Side-chain changes in a nanobody against a bacterial aldo/keto reductase

Target, a bacterial aldo/keto reductase: MSFKDKIIGRLGFGTAPLGNMFRALSDEEAAETVEAAWQQGIRFFDTAPLYGAGLSESRLGEALAKYKRSEYTLSTKVGRPISDELHAAPRAGAFGLGNQNKMLTDYSADATMRSIDGSLERLKTDRLDLVFVHDVAQDAHGDEWIEHFNIARKGAFKALSRLKEEGVIKGWGWA

Starting nanobody, numbered sequentially along the chain: DVQLQASGGGSVQAGGSLRLSCVASQNISYIYLSGWYRQVPGSQRERVALIVLDLTSYAGSVEGRFTISRDNAKNSIYLQMNNLKPEDSAVYYCRAIVRGIYWGQGTQVTVSS

Modelled complex:
């Protein structure tokens, strides 16, 4: 099955802005943004735990709850799980205006399973169509990226491959 | 729809053991993600243990003391809790993801010092 066969619509929607990547959005603005994308025919939505420390996933799940799950394709990411530990103060950075949970880097199979469980809860759904391993690249980890890739190969990649084999997800990838 | 019935809670002294059971109303051989969670009043629900296919994961605070397992023949998910501590006192909830997200009603665990 090709990647195209896993996409219901022609266009996808990246949800980093729903995690306050560029500015703080209200929950109402976030909902209106998803609604506008839907009205324009978008049926593929891509999110990640990293986007606002779960804020993007929670907003997307809330906004999509009124639509039939079979009518859209949903992807999220693993490898950057959300911890319960909070930053002491607001911070600068791409997602500093989102939730204040500290983000971890963990490409183990164990973290992958916990991350998927958390994503299903925030997205208010019982299934994901696609799951990507986030930030396994030199841009994200510098000279240590090969070490992270090897951890992911033994952990996240194997766990996701088994989930795909068992039909729990339709596909997976890495970046 | 799946109904989950949690049981096995009770009172025990520190160092003791309990076994929680979660019985599903339907065949759970196709349940791919199950878990136990706990909650103390006024606090957020904490993930205690997960079982996904044949993989298990535990909160650091219970690792080595708790064991999650599944018996598909009995449509049941278990949490064996050994060497219990007062900080383990909570209401314990089971959860299963099977074409929907389903929660048990909870079972109280109280550990006295």
């Amino acid at each position: 099955m090709s990647f195209k066969d896993k996409i219901i619509g022609r266009l996808g929607f990246g949800t980093a802005p729903l995690g306050n990547m560029f500015r703080a959005l209200s929950d109402e603005e976030a909902a209106e943004t998803v609604e506008a994308a839907w009205q324009q025919g978008i049926r593929f939505f891509d999110t990640a735990p990293l986007y606002g420390a779960g804020l993007s996933e929670s907003r997307l799940g809330e906004a999509l709850a009124k639509y039939k799950r079979s009518e859209y394709t949903l992807s999220t990411k693993v490898g950057r799980p959300i911890s319960d530990e909070l930053h002491a103060a607001p911070r600068a950075g791409a997602f500093g205006l989102g939730n204040q949970n500290k983000m971890l880097t963990d490409y183990s199979a164990d973290a992958t399973m916990r991350s998927i469980d958390g994503s299903l809860e925030r997205l208010k759904t019982d299934r994901l169509d696609l799951v990507f391993v986030h930030d396994v690249a030199q841009d994200a980890h510098g000279d240590e990226w090969i070490e992270h890739f090897n951890i992911a190969r033994k952990g996240a990649f194997k766990a996701l491959s088994r989930l795909k084999e068992e039909g729990v997800i339709k596909g997976w990838g890495w970046a | 729809d799946v109904q989950l019935q949690a049981s096995g809670g009770g009172s025990v002294q520190a160092g003791g053991s309990l076994r929680l059971s979660c019985v599903a109303s339907q065949n759970i051989s196709y349940i791919y993600l199950s878990g136990w969670y706990r909650q103390v009043p006024g606090s957020q629900r904490e993930r205690v243990a997960l079982i996904v296919l044949d993989l298990t994961s535990y909160a650091g605070s219970v690792e080595g003391r708790f064991t999650i397992s599944r018996d598909n023949a009995k449509n049941s998910i278990y949490l064996q809790m050994n060497n219990l501590k007062p900080e383990d006192s909570a209401v314990y909830y089971c959860r299963a993801i099977v074409r929907g997200i389903y929660w048990g009603q909870g079972t109280q665990v109280t550990v006295s010092s």

All structures, and all verdicts on whether a mutation strengthened, weakened or preserved binding, were computed rather than measured.

Variant 1. With Y32I+V52A+L53K, the binder was predicted to hold the target about as tightly as the starting design, which remained the baseline. In CDR1, I32 kept the tyrosine's contact with target V168 and added E166. In CDR2, the smaller A52 only grazed target M113, and K53 brought a positive charge near target R162. Gains and losses may have cancelled.

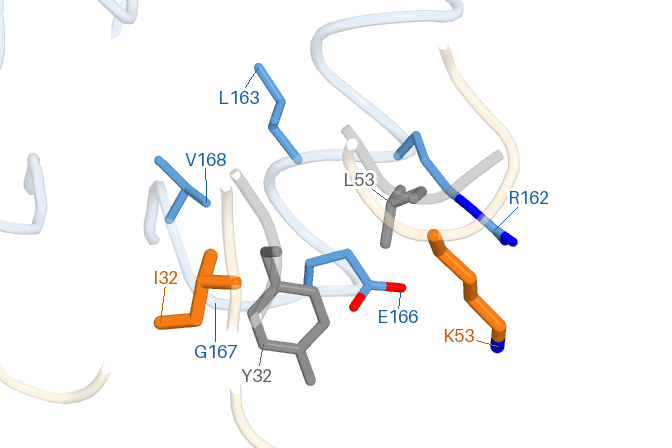
L53K and Y32I beside target R162, E166 and V168, with old side chains gray, new ones orange and target residues blue. The close-ups each come from a single predicted structure, whose polar contacts are dashed; the discussion ignores those that don't recur across predictions.

Variant 2. Introduced into the baseline, L33P+D54P+G100S produced a loss in predicted binding. The original residues, one in each CDR, had all met the target: L33 lay against D117, D54 formed a salt bridge with R162, and the G100 backbone hydrogen-bonded to D126. The variant could not be placed reliably. Prolines may have distorted the loops, but no single mutation could be blamed.

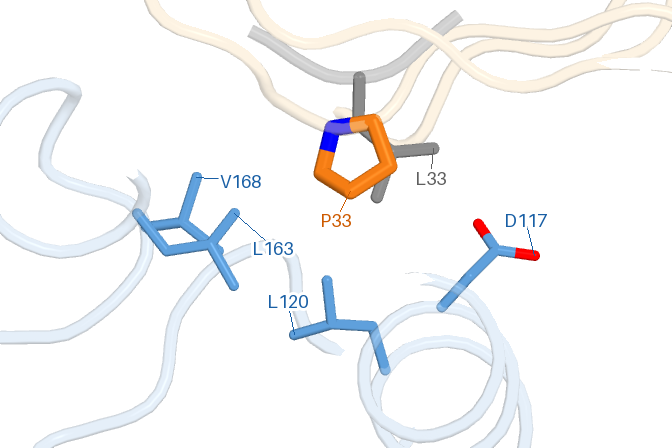
L33P with target D117, L120, L163 and V168.

Variant 3. Y30R+I31F+Y32V, compared with the baseline, was predicted to enhance affinity greatly. CDR1 positions 30 and 31 had made no steady contact; now R30 rested against target E166 and F31 brushed it. V32 kept target V168 and also reached E166, while binder V52 gained target R162, L163 and E166. A closer fit around this helical segment probably helped, although the mutations were not tested separately. This became the baseline.

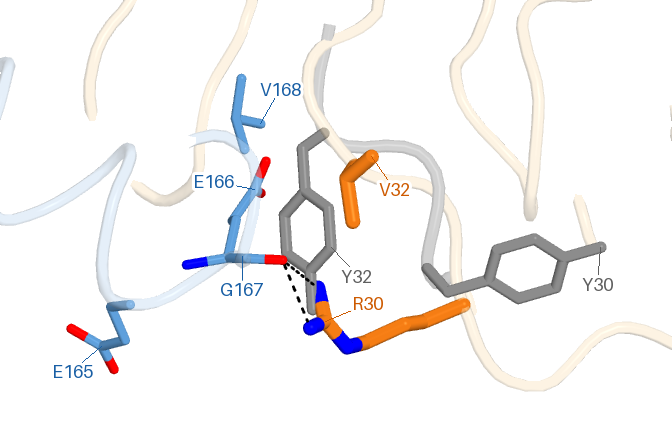
Y32V and Y30R near target E165, E166, G167 and V168.

Variant 4. The L53V+L55F+R95T mutations severely compromised predicted affinity. In CDR2, L53 had covered target R162, E165 and E166, and L55 had covered target M113, A159 and R162. In CDR3, R95 had formed a salt bridge with target D117. No dependable model of the complex emerged, so the cause could have been reshaping either leucine, removing the charge pair, or a combination.

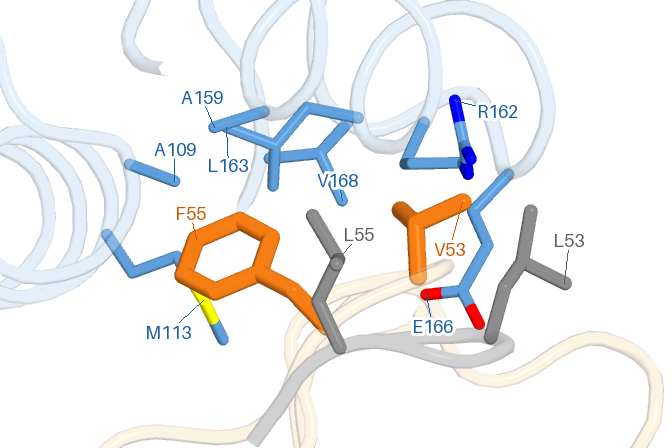
L55F and L53V overlaid on the baseline pose, near target M113, A159, R162 and E166.

Variant 5. With I28V+V52A, the binder was predicted to bind more tightly. CDR1 position 28 made no steady contact before or after. In CDR2, V52 had pressed against target M113, R162, L163 and E166, whereas A52 touched M113, L163 and E166 only lightly. Alanine may have eased crowding, though it brought no net gain in the different setting of variant 1, and an indirect effect of V28 was possible. Both were carried into the new baseline.

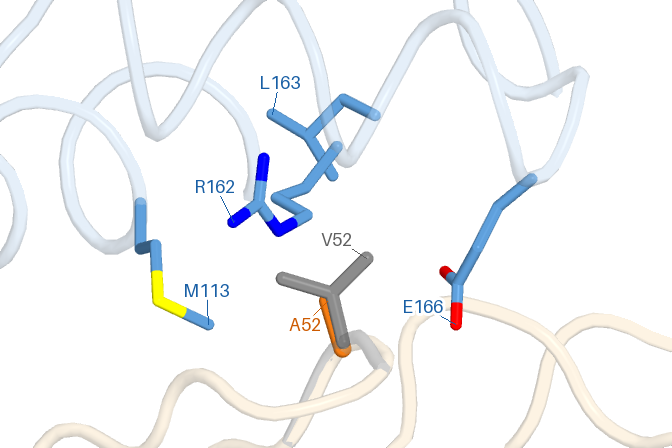
V52A among target M113, R162, L163 and E166.

Variant 6. Introduced into the baseline, L53N+G100P produced a large loss in computed binding. N53 retained most of the leucine's contacts and hydrogen-bonded to target E165. In CDR3, P100 lost the glycine's backbone hydrogen bond to target D126, and binder L33 lost its own to target E166. Proline restricts the backbone and lacks an amide hydrogen, making it a plausible but unproven cause.

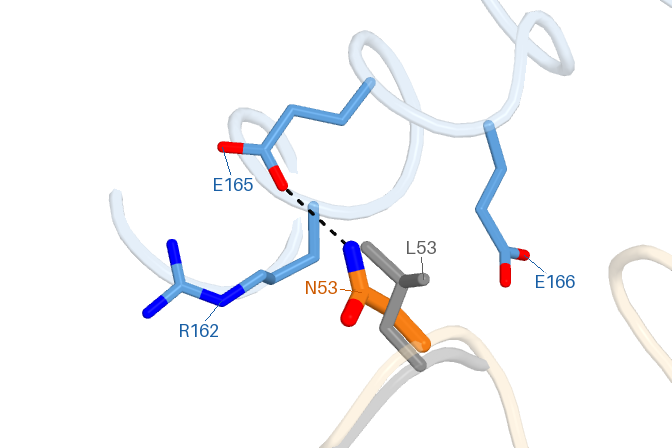
L53N beside target R162, E165 and E166.

Variant 7. S57K, compared with the baseline, was predicted to reduce affinity sharply. This CDR2 serine had hydrogen-bonded to target D110 and sat against M113. Lysine might seem a natural partner for aspartate, but the variant had no well-defined position on the target. The site probably suited a short hydroxyl side chain and lacked room for a long one.

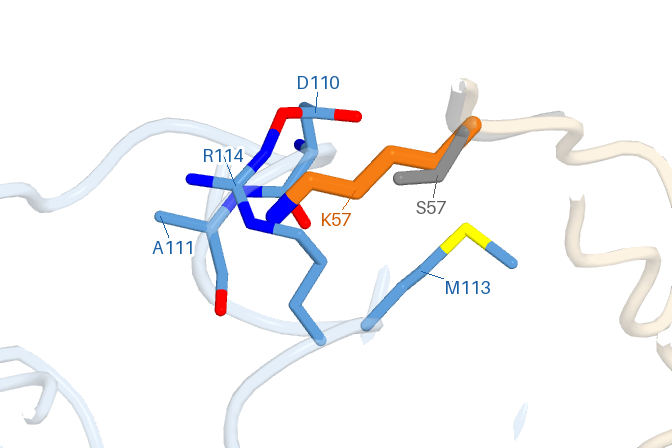
S57K overlaid on the baseline pose, near target D110, M113 and R114.

Variant 8. The I51L mutation severely compromised modelled affinity. Both side chains at this CDR2 position only skimmed target M113, so their direct contacts did not explain the result. Elsewhere, binder L33 lost contact with target D117, and binder I97 with target D126. Moving the side-chain branch may have altered how the nanobody supported its loops.

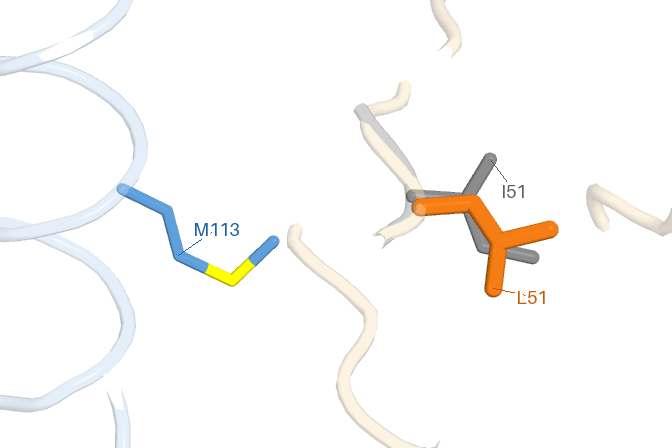
I51L next to target M113.

Variant 9. With S29G+V32R+L53K, the binder was expected to bind about as tightly as the baseline, which was kept. CDR1 position 29 stayed out of steady contact. K53 gained a salt bridge with target E165, but R32 met target E166 and V168 more loosely than valine had, and binder L33 lost its backbone hydrogen bond to target E166. These effects may have balanced.

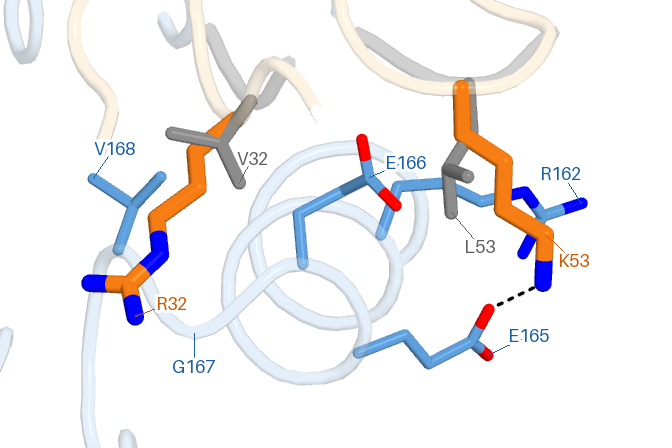
L53K and V32R near target R162, E165, E166 and V168.

Variant 10. Introduced into the baseline, V32K produced a gain in predicted binding. Like valine, this CDR1 lysine lay against target E166 and V168, and binder S57 now fitted more closely against target D110. Lysine's hydrocarbon stem could have preserved the packing while its charge suited the acidic surroundings, although no salt bridge appeared. This became the baseline.

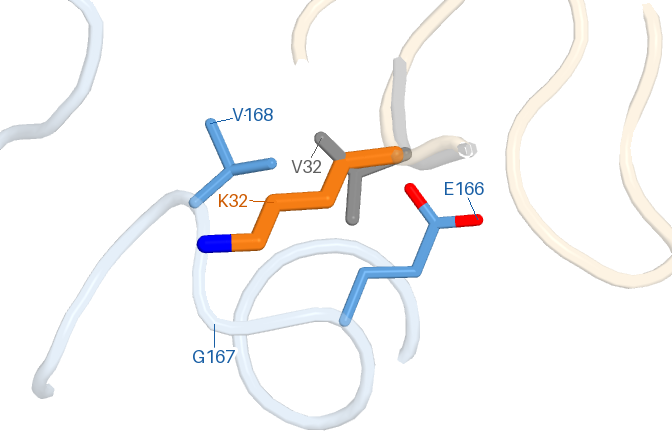
V32K beside target E166, G167 and V168.

Variant 11. L50Y was predicted to leave affinity roughly unchanged, and the baseline stood. The CDR2 tyrosine kept the leucine's contacts with target M113, R114 and D117 and added a hydrogen bond to D117. However, binder framework residue R47 switched its salt bridge from target D117 to D110, suggesting that polar interactions were redistributed with little net benefit.

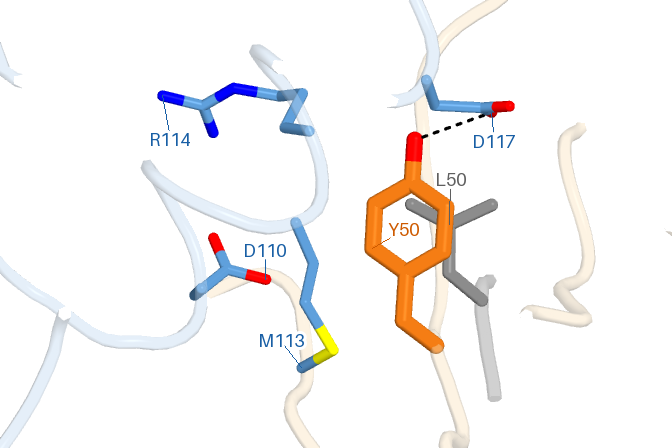
L50Y with target D110, M113, R114 and D117.

Variant 12. The L53K mutation, now alone, spared predicted affinity without improving it and was not retained. Lysine preserved the leucine's contacts and added a salt bridge with target E165, while binder R30 lost its hold on target E166. That loss, or the cost of drawing charges out of water, may have offset the new pair.

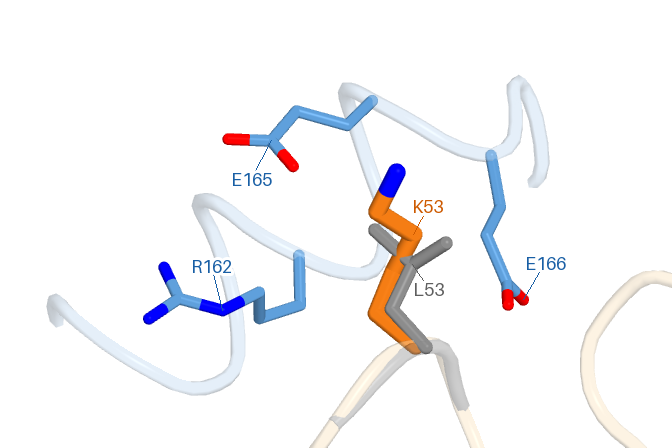
L53K beside target R162, E165 and E166.

Variant 13. With R99Q, the binder was modelled to bind about as tightly, leaving the baseline in place. Arginine and glutamine at this CDR3 position both made only glancing contact with target D126, so the positive charge apparently contributed little. A new backbone hydrogen bond from binder Y58 to target D110 brought no evident advantage.

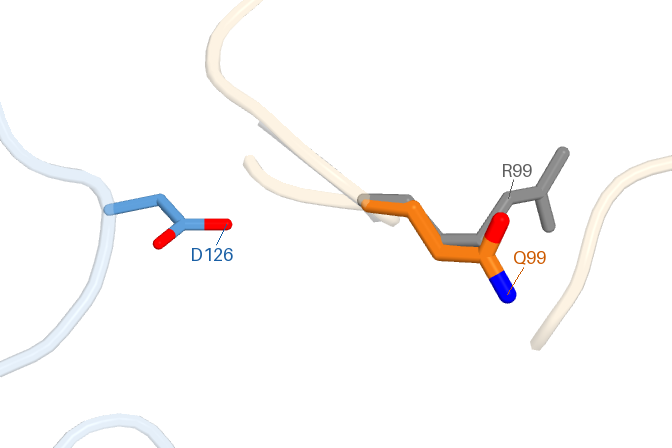
R99Q near target D126.

Variant 14. Introduced into the baseline, L53I produced no net change in computed binding and was not carried forward. Isoleucine covered the same target residues, R162, E165 and E166, and kept the backbone hydrogen bond to E166. This position seemed to accept either branching pattern, unlike binder position 51.

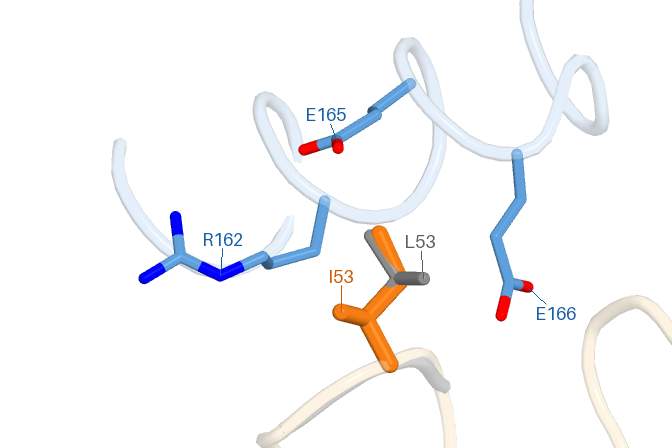
L53I beside target R162, E165 and E166.

Variant 15. L33K+L53E, compared with the baseline, was predicted to reduce affinity greatly. L33 had nestled among target M113, D117 and L163, and L53 had lain across target R162, E165 and E166. The variant's placement was too uncertain to assign contacts. Burying lysine in a largely nonpolar site and setting glutamate beside two target glutamates could each have been costly.

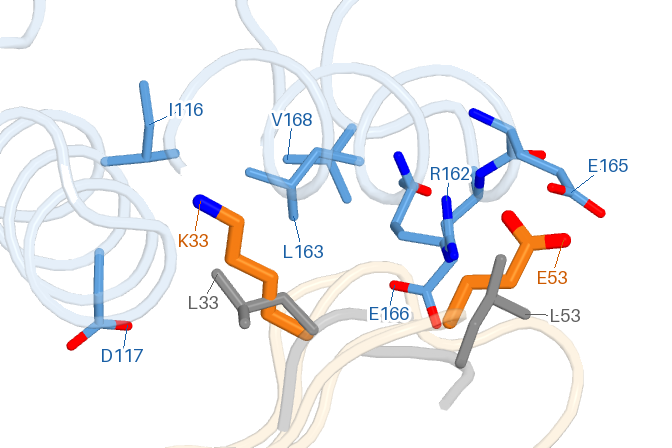
L33K and L53E overlaid on the baseline pose, near target D117, L163, E165 and E166.

Variant 16. The K32R mutation left predicted affinity about the same, so lysine stayed. Arginine gained a salt bridge with target D126 and a hydrogen bond to the target G167 backbone. It also gave up target V168, and binder R30 lost its contacts with target E166, apparently an even trade.

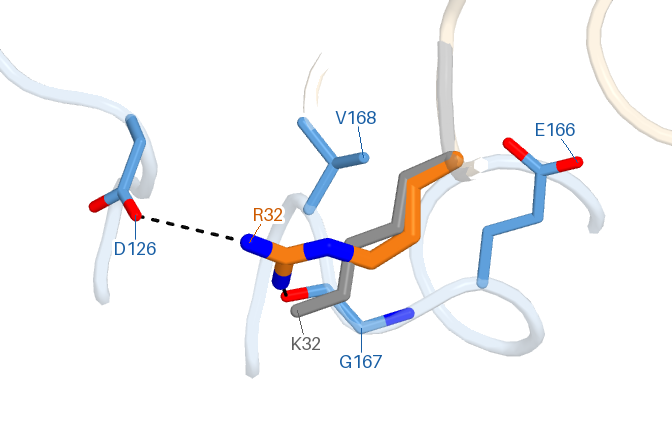
K32R with target D126, E166, G167 and V168.

The best design overall was variant 10, which carried I28V+Y30R+I31F+Y32K+V52A relative to the start and was predicted to bind far better.

Its sequence: DVQLQASGGGSVQAGGSLRLSCVASQNVSRFKLSGWYRQVPGSQRERVALIALDLTSYAGSVEGRFTISRDNAKNSIYLQMNNLKPEDSAVYYCRAIVRGIYWGQGTQVTVSS

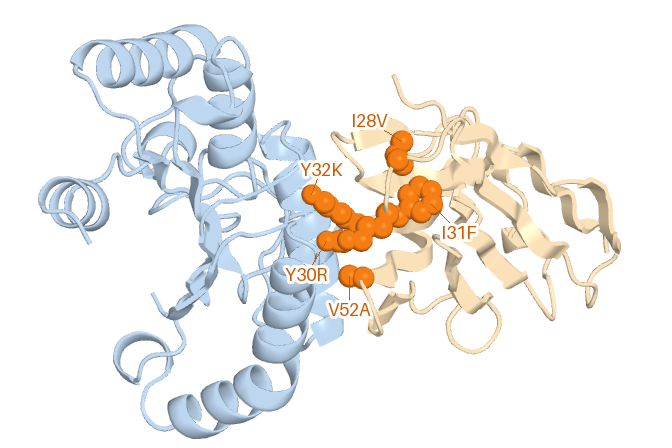
The whole final complex, with the target pale blue, the binder pale orange and side chains that differ from the start as orange spheres.

The predictions favored a binder that covered the target's helical surface around M113, R162 and L163 with aliphatic side chains: leucines at 33, 50, 53 and 55, alongside a small alanine at 52. Polar partners surrounded them. Binder Y37, R47 and R95 engaged target D117, binder D54 paired with target R162, and the short binder S57 reached target D110. Basic binder residues R30, K32 and R70 gathered around target E166, while binder I97, I101 and the G100 backbone held the target loop at D126.

The models tolerated some alternatives on the binder, namely arginine at 32, tyrosine at 50, lysine or isoleucine at 53 and glutamine at 99, but added bonds that displaced existing contacts often gained nothing. They argued most directly against lysine at 57 and leucine at 51. Less certainly, because the mutations came in groups, they disfavored prolines at 33, 54 and 100, a charge at 33, an acid at 53, an aromatic ring at 55 and the loss of arginine at 95.